Researcher: The target is mesenchymal stem cell protein DSCD75: MNLWFRLLHLLLCSLFRPKLEAPFGVSRLQYRVLPNDLDSNLHMTNGRYWNIFDLGRLDLILRMGLGKVALREKWAPIVGAGTIQFRRELKPFQRFTLETRLVGWVGTRGIMEQRVLIGPEQKTATRALLITGIYDRRARQFVGMPQMMESIGVVAPPSPALSAAAEALLAADLALKQDHD

The starting minibinder is: PSLEEMRRDFREIRRLAKENLDDIRNHPDPDFTDEQQMQQAYVVSLIIMVADFMIEKLTKLLQ

Modelled complex:
């Protein structure tokens, strides 16, 4: 239920927040740990982190100008795989910043980094790295970076070099797909 | 942007969101799970609700 209110608040506030520069603009959302985020041991559930992460990626899409394009062209954002590292626990009612950014891409696969930052020094409590894509439901294929950027009037730059962590994630994803073939 | 331009924009957003919702419900994509499609429909339904609210408020302001 509190995710519904966070989502509604995000949608309303996106009307008045400054646009983010595509493709490297950074979304920063301020939240507080609520009782509905916690399990019986007063720890945020793993599934709740993924739900909160969805909000950051949605904020990027909306504020880069891709929201209306996605509605018109019937594009759907997809998470294909991801990894999450927990460094610090979040306390009940603790304020945190959700930071979301695109750090590179390979073909139609975007690599997103998401961080949960806490305290006045903005220390990383949680870090995630995700393989994402935009799926065109009409064409039934994923949208590449050049097409995505062109839709909002931006010339796509080359991808930044991928980190070792991003390369490892891509390799792990490939290996998992081959194990099922 | 003017109030009239904003209202026109939200009417277009609402129209597009309603088309997407109908498409999700009537032509489910076999590449998505039922749960994924329910989440897509939920987000689009909230977009419609926000657009309806904004159109109503902007209409009152333009009178």
């Amino acid at each position: 239920m509190n995710l519904w209110f966070r989502l509604l608040h995000l949608l309303l506030c996106s009307l008045f927040r400054p646009k983010l520069e595509a493709p490297f603009g950074v979304s920063r959302l301020q939240y507080r740990v609520l009782p509905n985020d916690l399990d019986s041991n007063l720890h945020m559930t793993n599934g709740r982190y993924w739900n909160i992460f969805d909000l950051g990626r949605l904020d990027l899409i909306l504020r880069m100008g891709l929201g209306k394009v996605a509605l018109r062209e019937k594009w759907a954002p997809i998470v294909g795989a991801g990894t999450i590292q927990f460094r610090r626990e979040l306390k009940p009612f603790q304020r945190f910043t959700l930071e979301t950014r695109l750090v590179g891409w390979v073909g139609t696969r975007g690599i997103m980094e998401q961080r949960v930052l806490i305290g006045p020094e903005q220390k990383t409590a949680t870090r995630a790295l995700l393989i994402t894509g935009i799926y065109d439901r009409r064409a039934r294929q994923f949208v590449g970076m050049p097409q995505m950027m062109e839709s909002i009037g931006v010339v796509a730059p080359p991808s930044p070099a991928l980190s070792a962590a991003a390369e490892a994630l891509l390799a792990a994803d490939l290996a998992l797909k081959q194990d099922h073939d | 942007p003017s109030l009239e331009e904003m209202r026109r924009d939200f009417r277009e957003i609402r129209r597009l969101a309603k088309e997407n919702l109908d498409d999700i419900r009537n032509h489910p994509d076999p590449d998505f799970t039922d749960e994924q499609q329910m989440q897509q429909a939920y987000v689009v339904s909230l977009i419609i609700m926000v657009a309806d609210f904004m159109i109503e408020k902007l209409t009152k302001l333009l009178q």

Modeller: All structures and binding effects here are computed estimates that only experiments could confirm.

Researcher: Binder L16, in the first helix, rests against target L71 and R72. Would L16E help or hurt the interaction?

Modeller: It is predicted to hurt, so the starting design remains the reference. No reliable bound structure emerges, but a charged carboxylate probably cannot reproduce leucine's hydrophobic fit against target L71.

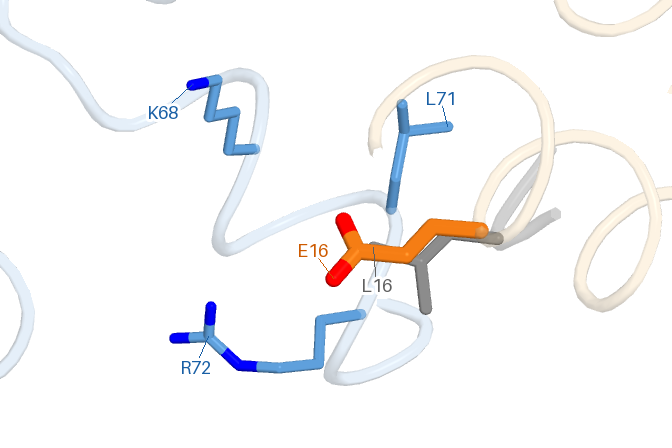
L16E beside target K68, L71 and R72, with the old side chain gray, the new one orange and target residues blue. Throughout, dashed lines are the polar contacts of just the one model drawn; a bond that most other predictions lack is treated as absent in the text.

Researcher: Binder E19, on the same helix, only grazes target K74. Does E19F improve binding, or is it a liability?

Modeller: It's a severe predicted liability. The binder's placement is uncertain, and so faint a contact hardly explains the loss, though an acid may suit the nearby lysine better than a ring.

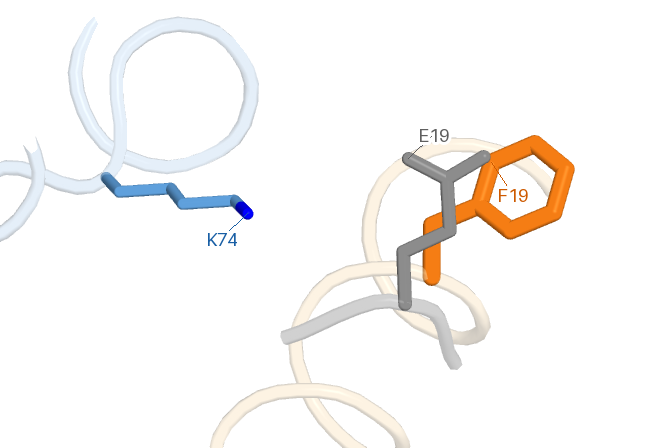
E19F beside target K74.

Researcher: Back at binder L16, against target L71 and R72, how does L16I alter recognition?

Modeller: Predicted recognition worsens sharply, leaving no dependable pose. Isoleucine is just as hydrophobic but branches closer to the backbone, so leucine's shape seems to matter too.

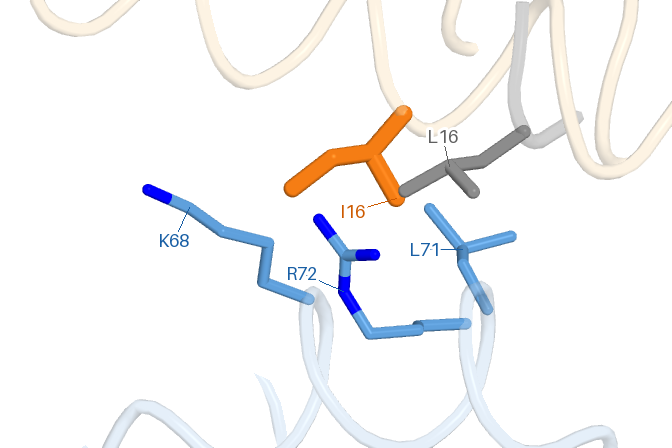
L16I beside target K68, L71 and R72.

Researcher: Binder I24, in the first helix, brushes target R137, while L46, in the second, lies against target W4 and L7. Would I24Q+L46I help or hurt?

Modeller: Neither, really, in the predictions, so the reference stays. Binder Q24 leans on target R137, and I46 keeps leucine's partners, which may explain the tolerance. Binder A17 and N20 gain packing against target L71 and K74, respectively, without evident benefit.

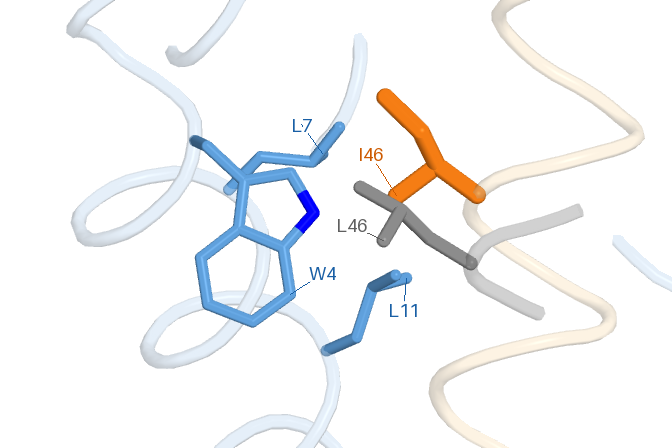
L46I beside target W4, L7 and L11.

Researcher: Binder N20, in the first helix, sits against target L71 and hydrogen-bonds to its backbone and to target R137. Is N20D an improvement or a liability?

Modeller: A major predicted liability, with no trustworthy bound arrangement. Aspartate has nearly the same shape but lacks the amide's hydrogen-bond donor, which the target backbone probably needs.

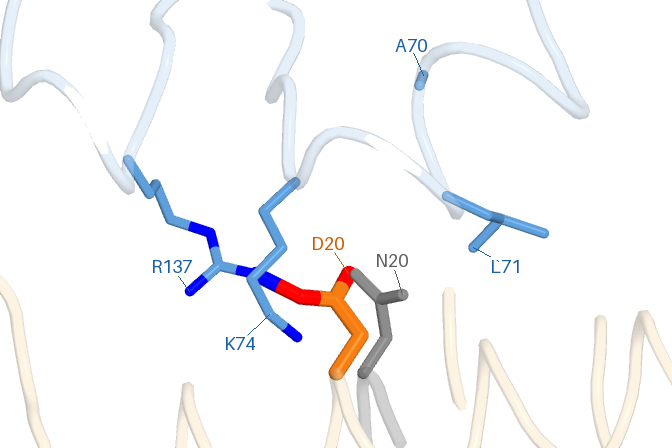
N20D among target A70, L71, K74 and R137.

Researcher: Binder I24 scarcely reaches target R137. How does I24Q alone alter recognition?

Modeller: Computed recognition is essentially unchanged, and the substitution is not kept. Glutamine makes fuller contact with target R137, but that apparently adds little.

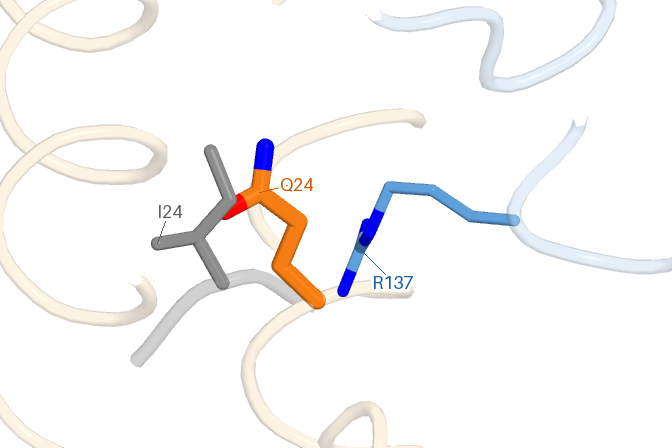
I24Q beside target R137.

Researcher: Binder D9, in the first helix, forms a salt bridge with target K68, and binder L46 meets target W4 and L7. Would D9A+L46F help or hurt?

Modeller: It is expected to hurt, and the binder cannot be placed with confidence. Losing the charge pair or crowding the target helix with a ring could be responsible; this variant cannot separate them.

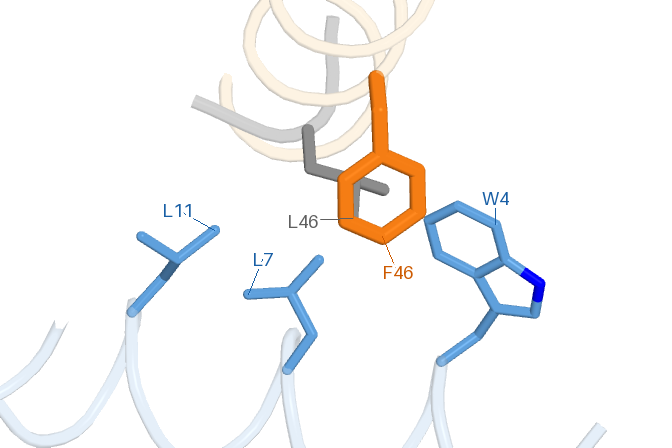
L46F beside target W4, L7 and L11.

Researcher: Binder Y42, in the second helix, hydrogen-bonds to target W4 and presses against W4 and L7. Does Y42M improve binding, or is it a liability?

Modeller: It greatly improves predicted binding and becomes the reference. M42 keeps both packing partners without the hydrogen bond, suggesting that a flexible, nonpolar chain fits this hydrophobic patch better than a rigid ring. Elsewhere, binder D23 switches its salt bridge from target R137 to K74.

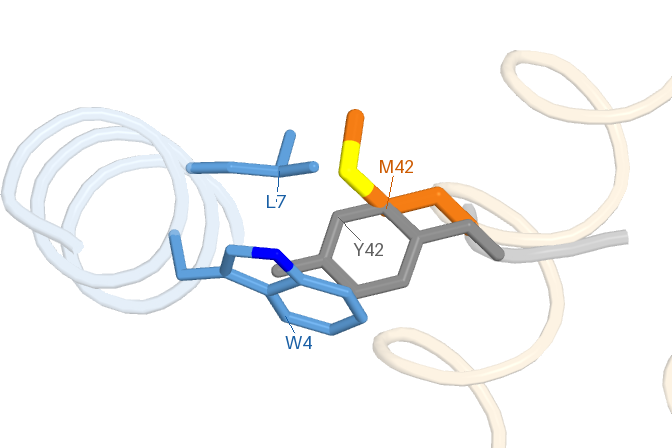
Y42M beside target W4 and L7.

Researcher: Binder F10, in the first helix, contacts target L15, and binder M42 now covers target W4 and L7. How does F10V+M42R alter recognition?

Modeller: Modelled recognition becomes far worse. Neither new residue holds a stable target contact. Binder M6 and M54 pick up target F16 and L12, respectively, and binder D23 swaps back from target K74 to R137. Valine may be too short and arginine too polar for these greasy surfaces, but neither can be blamed individually.

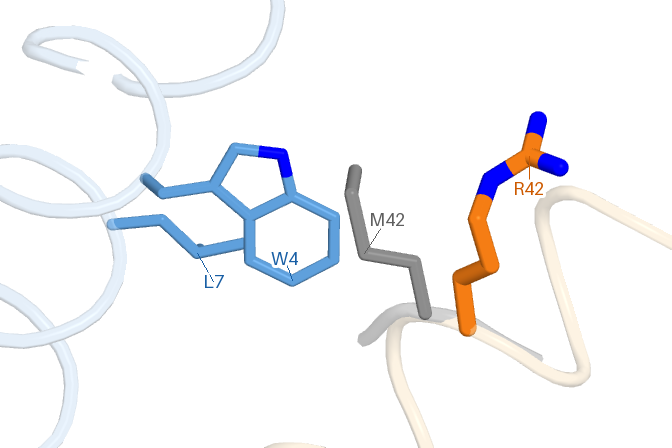
M42R beside target W4 and L7.

Researcher: Binder D23, in the first helix, pairs with target K74, while Q40, in the second, just skims target A76. Would D23E+Q40L help or hurt?

Modeller: It is predicted to help, and both join Y42M in the reference. E23 keeps the salt bridge and also lies along target K74, L40 settles against target A76 and R137, and binder I13 gains contact with target K68. Longer reach and added nonpolar packing may both contribute, in unknown shares.

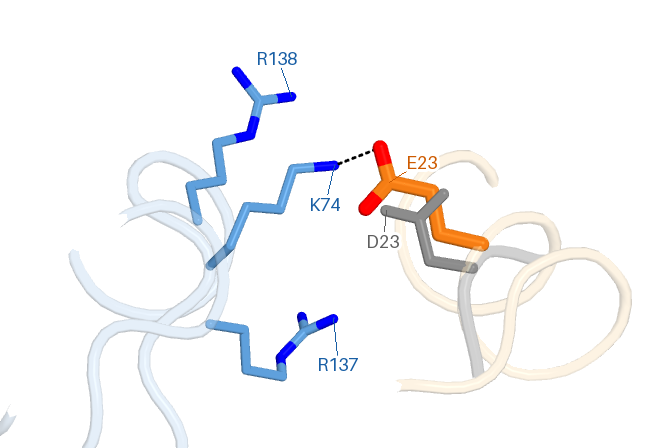
D23E beside target K74, R137 and R138.

Researcher: Binder N20 still hydrogen-bonds to target R137 and the L71 backbone. Is N20Q an improvement or a liability?

Modeller: A serious liability, by the predictions. Q20 only brushes target L71, K74 and R137. Binder L16 also loses target K68, binder E19 its salt bridge to target K74, and binder L40 its contact with target A76. The extra methylene probably misplaces the amide and unsettles its surroundings.

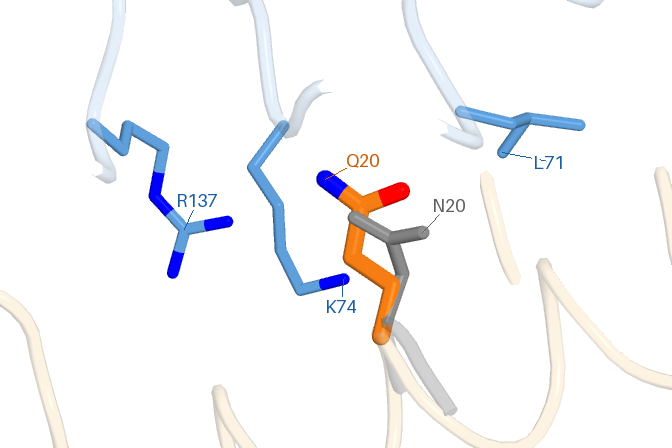
N20Q among target L71, K74 and R137.

Researcher: Binder A17, in the first helix, tucks against target L71. How does A17Y alter recognition?

Modeller: Predicted recognition deteriorates badly, and no convincing complex results. A space that suits a methyl group probably cannot hold tyrosine.

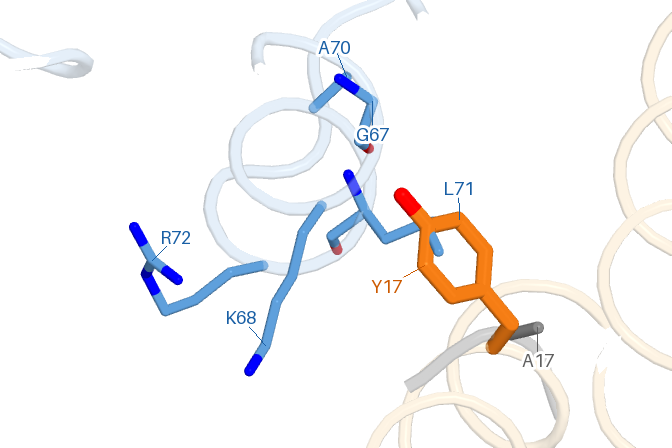
A17Y laid onto the reference's pose, beside target G67, K68, A70, L71 and R72.

Researcher: At that same contact with target L71, would A17V help or hurt?

Modeller: It is computed to hurt greatly, again without a reliable pose. Even modest extra bulk seems too much here, and valine also favors helices less than alanine does.

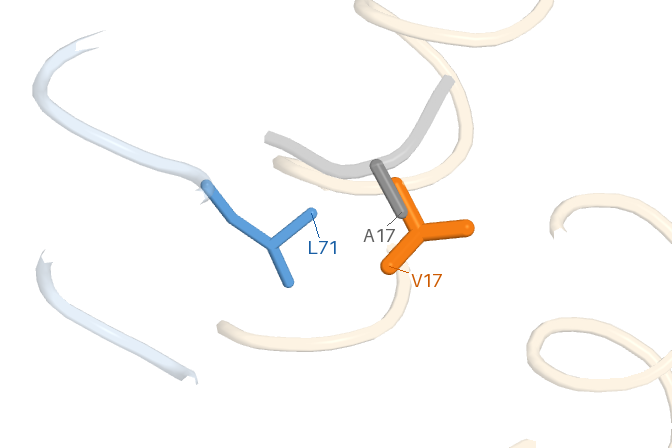
A17V beside target L71.

Researcher: In the current reference, with binder N20 bonded to target R137 and the L71 backbone, does N20D improve binding or impair it?

Modeller: It again severely impairs predicted binding, leaving the placement unresolved. The gains elsewhere apparently cannot make up for the missing amide.

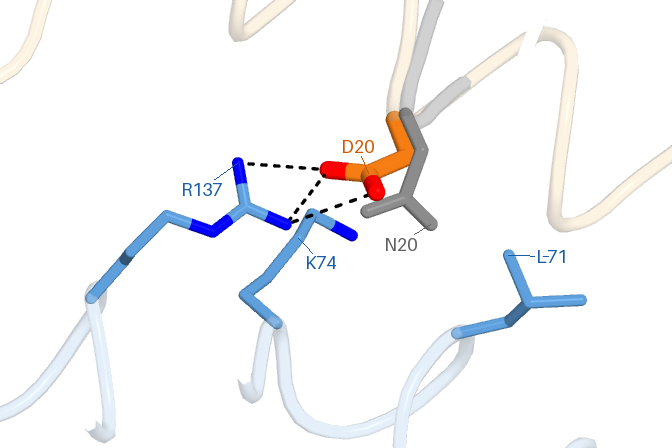
N20D among target L71, K74 and R137.

Researcher: How does N20W, replacing that same link to target L71 and R137, alter recognition?

Modeller: Modelled recognition is much worse, with no credible bound geometry. A bulky indole is unlikely to fit there or reproduce asparagine's hydrogen bonds.

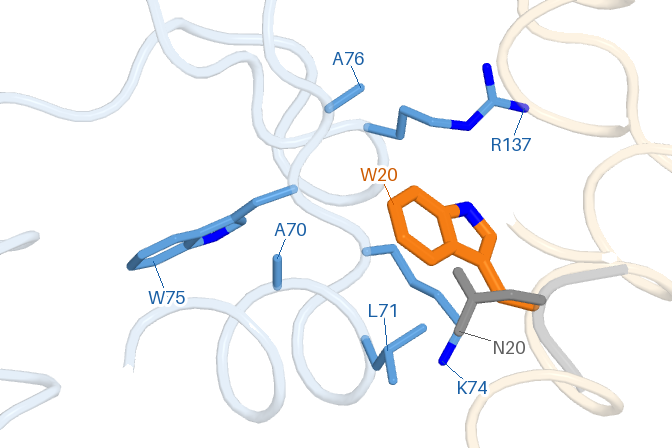
N20W among target A70, L71, K74, W75, A76 and R137.

Researcher: Binder F32, in the loop between the helices, nestles against target A76, I78, Y135 and R137. Would F32L help or hurt?

Modeller: It is predicted to help and becomes the reference. L32 retains target I78, Y135 and R137 but not A76. Binder E23 adds a salt bridge to target R137, while binder L46 loses target W4. The smaller hydrophobic side chain may let the loop and the target's arginine settle more favorably.

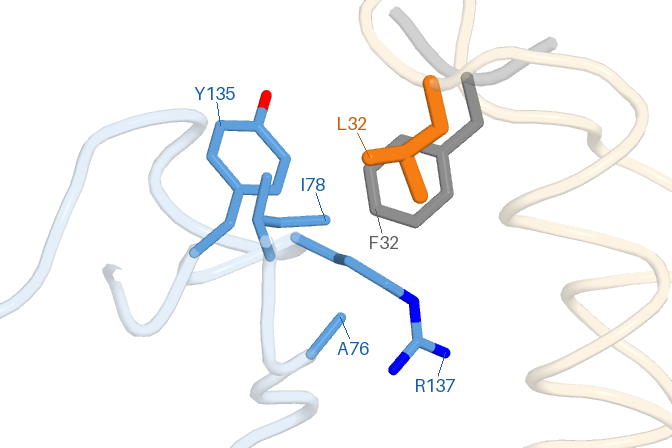
F32L among target A76, I78, Y135 and R137.

Researcher: Which variant is best overall?

Modeller: D23E+F32L+Q40L+Y42M, which is predicted to bind far better than the start and has a confidently modelled interface: PSLEEMRRDFREIRRLAKENLDEIRNHPDPDLTDEQQMQLAMVVSLIIMVADFMIEKLTKLLQ

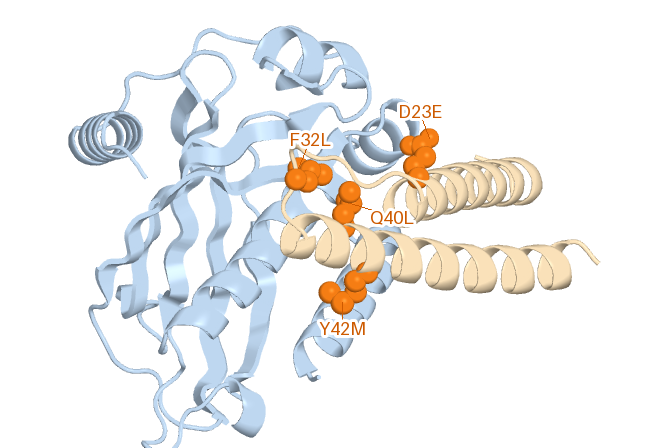
The final complex, with the target pale blue, the binder pale orange and side chains that differ from the start as orange spheres.

Researcher: What does this target want from a binder?

Modeller: The predictions favor a precise fit around target L71: leucine at binder position 16, a small alanine at 17, and asparagine at 20 to hydrogen-bond with the L71 backbone and target R137. Nearby, binder glutamates at 19 and 23 pair with target K74, the latter also with R137.

Along the target's hydrophobic helix, they favor nonpolar partners: binder M42 against target W4 and L7, supported by binder L46, I47, V50, M54 and F10 across target L7, L11, L12 and L15. Near the target's strands, leucine is preferred to phenylalanine at binder 32, and binder D31 bonds to target Y135 and R140. Leucine at binder 40 is favored together with E23.

The predictions argue against added bulk at binder 17, altered length or chemistry at 20, glutamate or isoleucine at 16, and phenylalanine at 19. D9A+L46F and F10V+M42R are disfavored as pairs, whereas I24Q, with or without L46I, makes little difference.